Side-chain changes in a minibinder against inorganic pyrophosphatase

This site on inorganic pyrophosphatase asks a binder to cover nonpolar side chains spread over a helix, several strands and loops, while accommodating the charged groups and exposed backbone among them. Burying the former is usually favorable, whereas taking water from the latter is costly unless they find new partners. A ranked series of variants of a 63-residue, two-helix minibinder sampled this balance, each made from the running best and compared with it. All structures, and all judgments of whether binding rose, fell or held, were computed rather than measured.

Target sequence: MLEPDFFDALDRLLATSELIVDRRHGTAHPRYPGIVYPVDYGYLAGTVSGDGQGIDVFRGSDRGRGVVGAFVTVDRGKRDTEVKLLVDCTIAEIVAVDALLGRLHLPRARLVR

Starting binder sequence: VSPAERIQQMRDYLRFIRPQWRAAFAEVLGPEEITPEIERTIDRALERMRRTHEARVAREAAQ

Predicted starting complex, target first:
């Protein structure tokens, strides 16, 4: 069970970081053009993820909700993980993001607020 | 947000995310695959992220 203040810490990071949208809702994945982003996708500028860029974010349509969950993706070969935040996502948008990650063959665990 | 606050926010994030990383490895690989090597891999990645972030904050504060 997640600590009650974990998502509060994520909301604080979200509130104090600029969200840079790299891929808008409806644009094609750069490597697999038949796969489209179901929500905006980007990162929090000034934070660090495992690849040295900012923490990744999927931003949905339910503005003002804040961080409602996350996917923790696992790279079995590199034994590495990434955290992808779910910001302002409806339940349907979370399902769509999960489907996207499945089509990209990214093993993952879902964190629920 | 001050440089010190940025550093503390990221340290808090990394502290909170560590058990989630471990749980994700267990879910994907199977709980018996959580070896000391996996534990060390998680901790090395988190420490690398912390050091990278703090160096970035220091560079930006110096500009």
């Amino acid at each position: 069970m997640l600590e009650p203040d974990f998502f509060d810490a994520l909301d604080r990071l979200l509130a104090t970081s600029e969200l840079i949208v790299d891929r808008r809702h409806g644009t094609a994945h750069p490597r697999y053009p038949g796969i489209v982003y179901p929500v905006d996708y980007g990162y929090l500028a000034g934070t660090v993820s495992g690849d040295g860029q900012g923490i990744d974010v999927f931003r949905g349509s339910d503005r003002g909700r804040g961080v409602v969950g996350a996917f923790v993706t696992v790279d079995r070969g590199k034994r590495d993980t990434e955290v992808k935040l779910l910001v302002d996502c409806t339940i349907a948008e979370i399902v769509a993001v999960d489907a996207l990650l499945g089509r990209l063959h990214l093993p993952r665990a879902r964190l629920v607020r | 947000v001050s440089p010190a606050e940025r550093i503390q926010q990221m340290r808090d994030y990394l502290r909170f995310i560590r058990p989630q990383w471990r749980a994700a490895f267990a879910e994907v690989l199977g709980p018996e695959e959580i070896t000391p090597e996996i534990e060390r891999t998680i901790d090395r990645a988190l420490e690398r992220m912390r050091r990278t972030h703090e160096a970035r904050v220091a560079r930006e504060a110096a500009q």

In step 1, the W21L variant was predicted to bind more tightly than the starting design. Trp21, in the binder's first helix, had hydrogen-bonded to target Thr81 and packed against Thr81 and Val83. Leucine only grazed these strand residues and Val72, while binder Met10 gained a contact with target Val48. The indole may have been too bulky to sit comfortably, although the contacts alone did not explain the gain. W21L was carried forward.

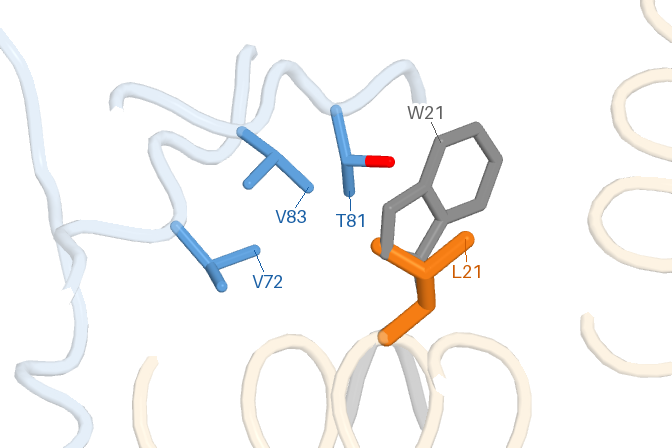
W21L beside target Val72, Thr81 and Val83, with the old side chain gray, the new one orange and target residues blue. These views use one predicted model apiece and draw its polar contacts as dashes; some don't hold up in repeat predictions, and the text doesn't count them.

In step 2, F25V gave a modelled association about as strong as that of the running best. Phe25, in the first helix, had lain against target Val74, Arg79, Asp80 and Thr81, whereas valine scarcely reached Val74 and Thr81. Binder Leu21 and Leu29 picked up contacts with target Val72 and Val74, respectively, perhaps making up for the missing ring. The change was not kept.

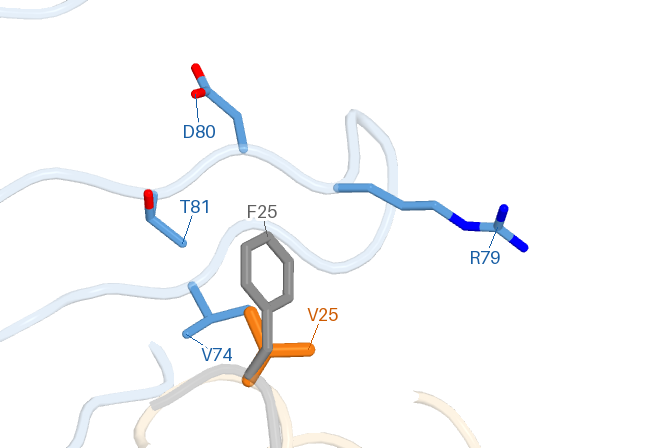
F25V beside target Val74, Arg79, Asp80 and Thr81.

In step 3, the computed effect of F16A on binding was favorable. Phe16, in the first helix, had rested on Asp5, Phe6 and Ala9 of the target helix, and alanine retained only Phe6. A large ring beside an aspartate may have cost more in crowding or lost hydration than its packing repaid. F16A joined W21L in the running best.

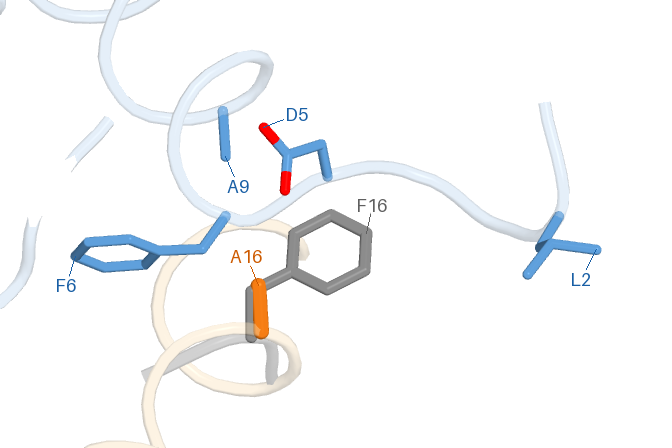
F16A beside target Leu2, Asp5, Phe6 and Ala9.

Step 4 tried F25T, with which the target was expected to be held far more weakly. In the running best, binder Phe25 packed against target Val74 and Thr81. Threonine only brushed these and Val72, and the binder took a different pose. Threonine is close in size to the tolerated valine, which suggested that a hydroxyl on so short a side chain suited this patch poorly, though valine had been tried before F16A. Phe25 stayed.

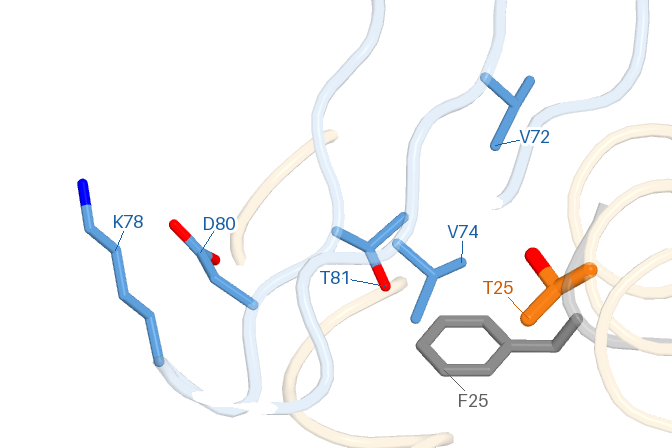
F25T beside target Val72, Val74, Lys78, Asp80 and Thr81.

With Y13V and H53F in step 5, the modelled complex seemed far more loosely bound. Tyr13, in the first helix, had covered target Leu10, Leu13 and Ile55. His53, in the second, had hydrogen-bonded to the backbone of target Gly46 and touched Thr47 and Val48. The variant could not be placed reliably, so its contacts were unknown. Valine lacks the reach of tyrosine and phenylalanine cannot make histidine's hydrogen bond, so either change could have been responsible. Neither was kept.

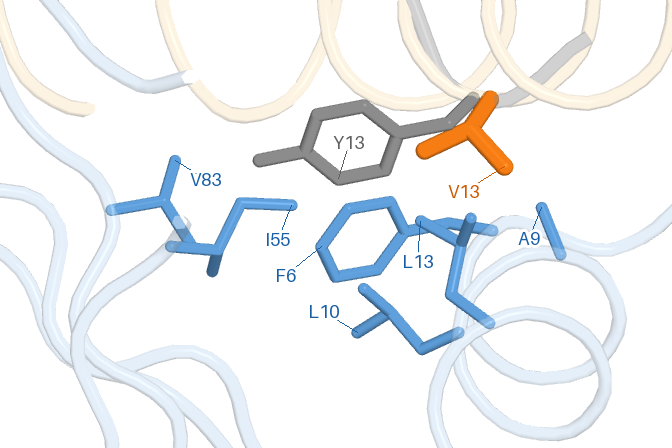
Y13V, with the variant laid onto the earlier pose, beside target Phe6, Leu10, Leu13 and Ile55.

With A24F and T52W in step 6, the binder was predicted to bind far less avidly. Ala24, in the first helix, had sat against target Val72, and Thr52, in the second, against Val48. The pose changed, bringing Phe24 onto target Phe6, Val48, Ile55 and Val83, and Trp52 onto the target stretch from His105 to Arg108. At least one large ring probably did not fit the original arrangement, and the new contacts were evidently no substitute. Both changes were dropped.

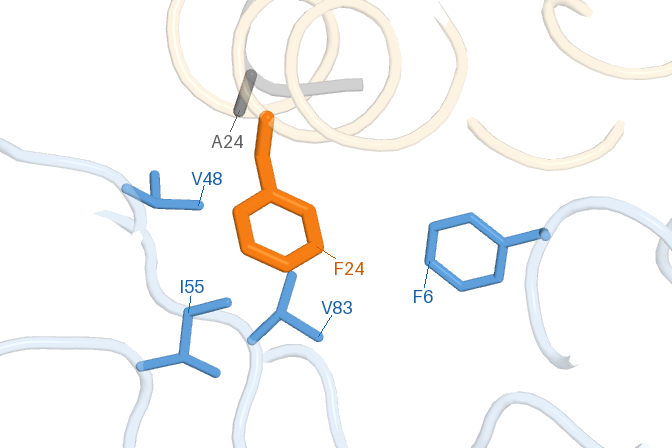
A24F, with the old binder laid onto the new pose, beside target Phe6, Val48, Ile55 and Val83.

In step 7, A45K taken alone was predicted to tighten binding. Ala45, in the second helix, had made no consistent contact with the target. Lysine formed a salt bridge with target Asp80 and a hydrogen bond to the backbone of Thr81. Binder Phe25 also gained contact with Asp80, while binder Leu21 and Thr41 lost their packing on target Thr81 and Arg79, respectively. The benefit plausibly came from a long side chain delivering positive charge to both a carboxylate and a backbone acceptor. A45K was carried forward.

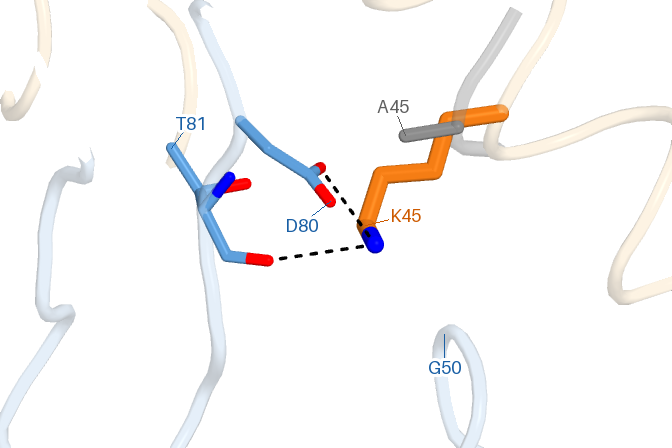
A45K beside target Gly50, Asp80 and Thr81.

In the I17L and Q20V variant of step 8, the computed association was stronger than in the running best. Both positions lay in the first helix. Ile17 had touched target Phe6 and Val83, and leucine kept only Phe6, while Val20 met target Phe6 and Leu111 just as glutamine had. Binder Met10, Tyr13 and Ala16 gained contacts with target Leu13, Phe6 and Asp5, respectively. Removing an amide from between nonpolar residues may have helped, as may a closer seating of the helix, but neither change was tested alone. Both were kept.

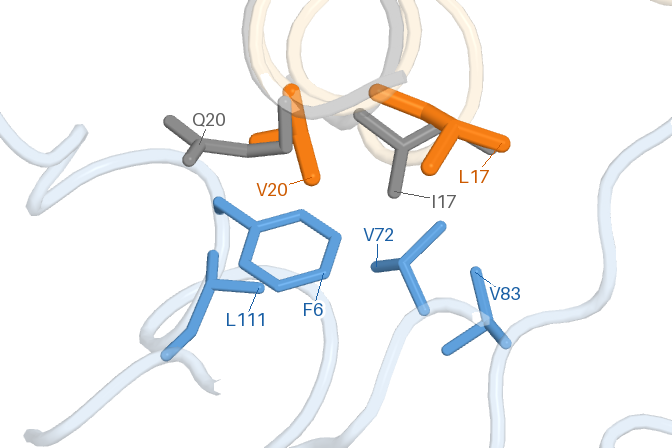
I17L and Q20V beside target Phe6, Val72, Val83 and Leu111.

In step 9, R6K with F25I had essentially no predicted effect on binding. Arg6, in the first helix, had only grazed target Thr16, and lysine found no lasting partner. Ile25 kept just Thr81 of the ring's target contacts. Binder Val28 lost its packing and backbone hydrogen bond with target Arg76 but gained Ala109, and binder Leu29 reached target Val74. Neighboring residues again appeared to compensate for a smaller hydrophobe at position 25. The running best was unchanged.

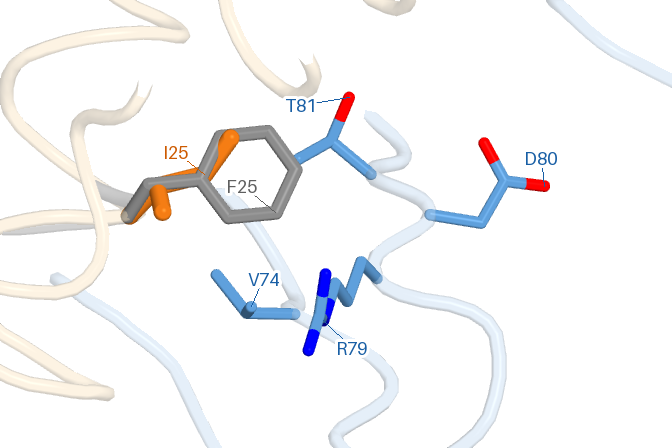
F25I beside target Val74, Arg79, Asp80 and Thr81.

Step 10 tried L21N, under which the predicted hold on the target was far weaker. Binder Leu21 had rested against target Thr81, and no reliable placement emerged for the variant. Asparagine resembles leucine in size, so the likely difficulty was burying a polar amide near the valines of the target strands. Together with the tryptophan result, this pointed to a preference for a medium-sized nonpolar residue. Leu21 was retained.

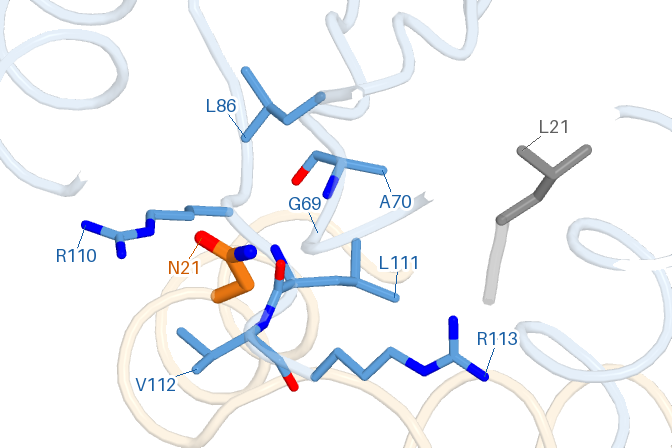
L21N, with the variant laid onto the earlier pose, shown with target Ala70, Leu86, Leu111 and Val112.

With E27K and T52W in step 11, the modelled complex seemed about as tightly bound as before. Lys27, in the first helix, lay against target Ala109 as glutamate had, despite the reversed charge. Trp52 traded threonine's contact with target Val48 for nearby Asp51 and Gly52. Since tryptophan was accommodated here, A24F became the likelier cause of the loss in step 6, although the backgrounds differed and it was never isolated. Neither E27K nor T52W was adopted.

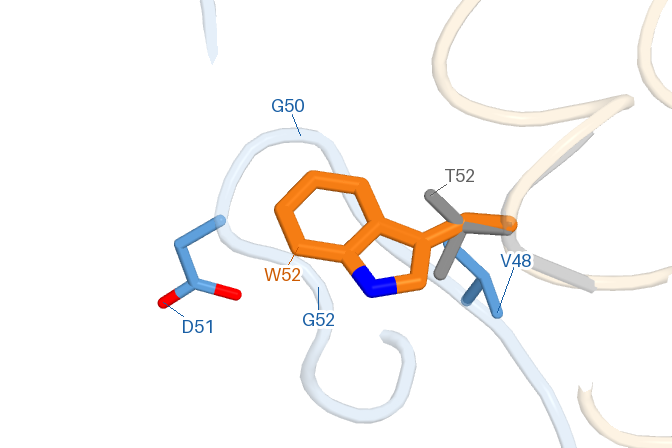
T52W beside target Val48, Gly50, Asp51 and Gly52.

With V1L and T41D in step 12, the binder was expected to bind much as before. Leucine at the binder's amino terminus touched target Thr16, as valine had. In the second helix, Asp41 formed a salt bridge with target Arg79, which threonine had scarcely reached. Binder Gln9 gained contact with target Arg12, and binder Val28 lost its packing on Arg76. The new ion pair may have done little more than repay the hydration its charges gave up. The changes were not kept.

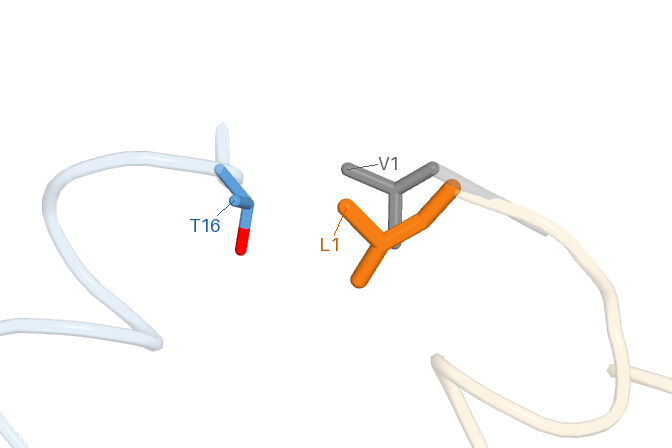
V1L beside target Thr16.

In step 13, the F25Y variant was predicted to bind about as tightly as the running best. Tyrosine preserved the packing on target Val74, Arg79 and Thr81 and hydrogen-bonded to the backbone of Arg79 and Asp80, while binder Val28 lost its packing on target Arg76. Unlike threonine, it offered a broad ring and a hydroxyl that found partners, though these bonds may simply have replaced bonds to water. Phe25 remained.

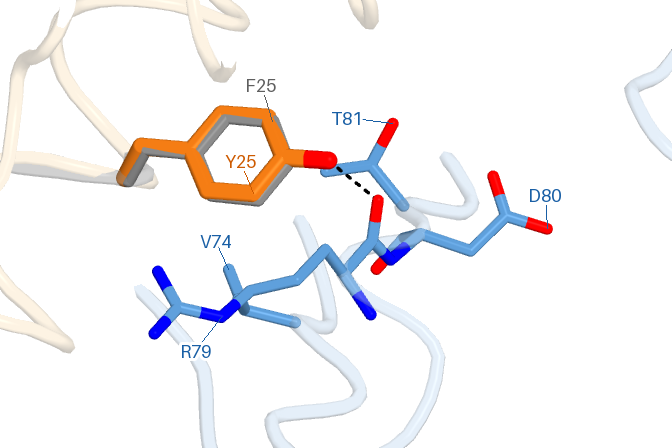
F25Y beside target Val74, Arg79, Asp80 and Thr81.

In step 14, E27D left the computed association about as strong as in the running best. The shorter acid still touched target Ala109, and binder Val28 again lost its packing on target Arg76. Side-chain length seemed to matter little at position 27, and the change was not kept.

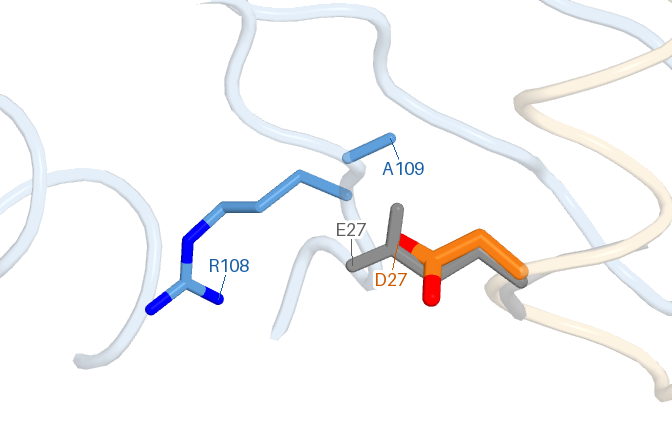
E27D beside target Arg108 and Ala109.

In step 15, the predicted effect of F25L with R56M was roughly neutral. Leu25 kept target Val74 and Thr81 but gave up Arg79 and Asp80. In the second helix, Met56 packed against target Gly46 in place of arginine's hydrogen bond to the Thr47 backbone. Binder Glu33 gained a salt bridge with target Arg79 and binder His53 a contact with Thr47, while binder Val28 lost its packing on Arg76. Gains and losses may have cancelled, and the running best stood.

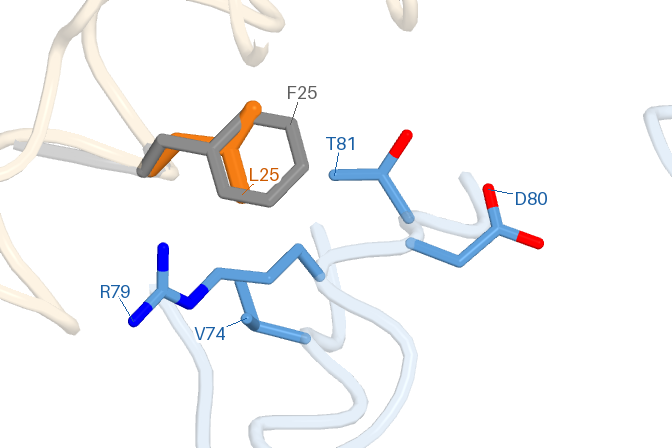
F25L beside target Val74, Arg79, Asp80 and Thr81.

Step 16 tried E27Y, with which the target was expected to be held about equally tightly. Tyrosine kept glutamate's contact with target Ala109 and extended onto Arg108. Acidic, basic and aromatic residues had thus fared alike here, suggesting a peripheral position where extra contact earned little. Glu27 was retained.

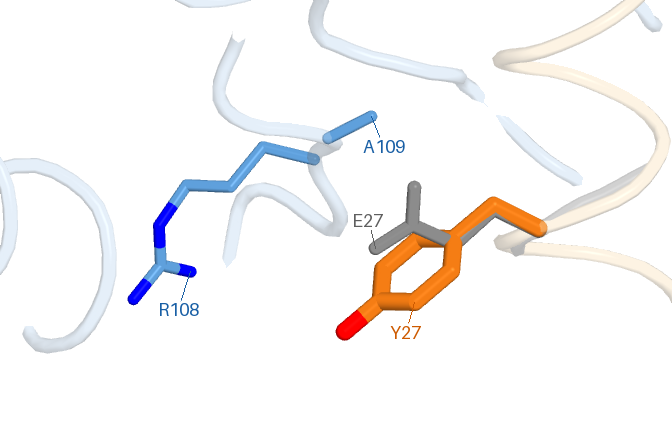
E27Y beside target Arg108 and Ala109.

The best design overall was that of step 8, carrying F16A, I17L, Q20V, W21L and A45K. It ranked far above the start in predicted binding, and its interface was modelled with confidence.

Final binder sequence: VSPAERIQQMRDYLRALRPVLRAAFAEVLGPEEITPEIERTIDRKLERMRRTHEARVAREAAQ

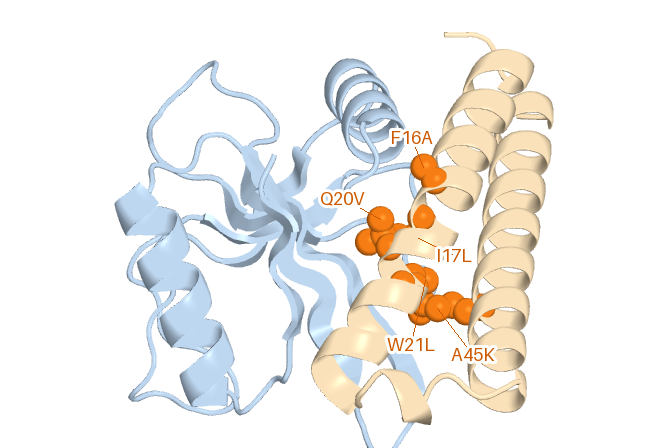
The final complex, with the target pale blue, the binder pale orange and side chains that differ from the start as orange spheres.

For this target, the predictions favored a first helix with a largely nonpolar face of modest bulk: Ala16, Leu17 and Val20 around target Phe6, and Leu21 and Ala24 against the strands. Binder Tyr13 covered target Leu10, Leu13 and Ile55, and Val28 sat between target Val74, Arg76 and Pro107. Position 25 accepted aromatic or aliphatic side chains near target Val74 and Thr81. On the second helix, the predictions favored a long cation at position 45 to meet target Asp80 and the Thr81 backbone, with Met49 and His53 lying along the target loop around Val48. Position 27 was permissive, as positions 1, 6, 41, 52 and 56 appeared to be in paired changes. The predictions argued against short polar residues at positions 21 and 25, the large starting rings at 16 and 21, replacing Tyr13 and His53 together, and enlarging positions 24 and 52 together.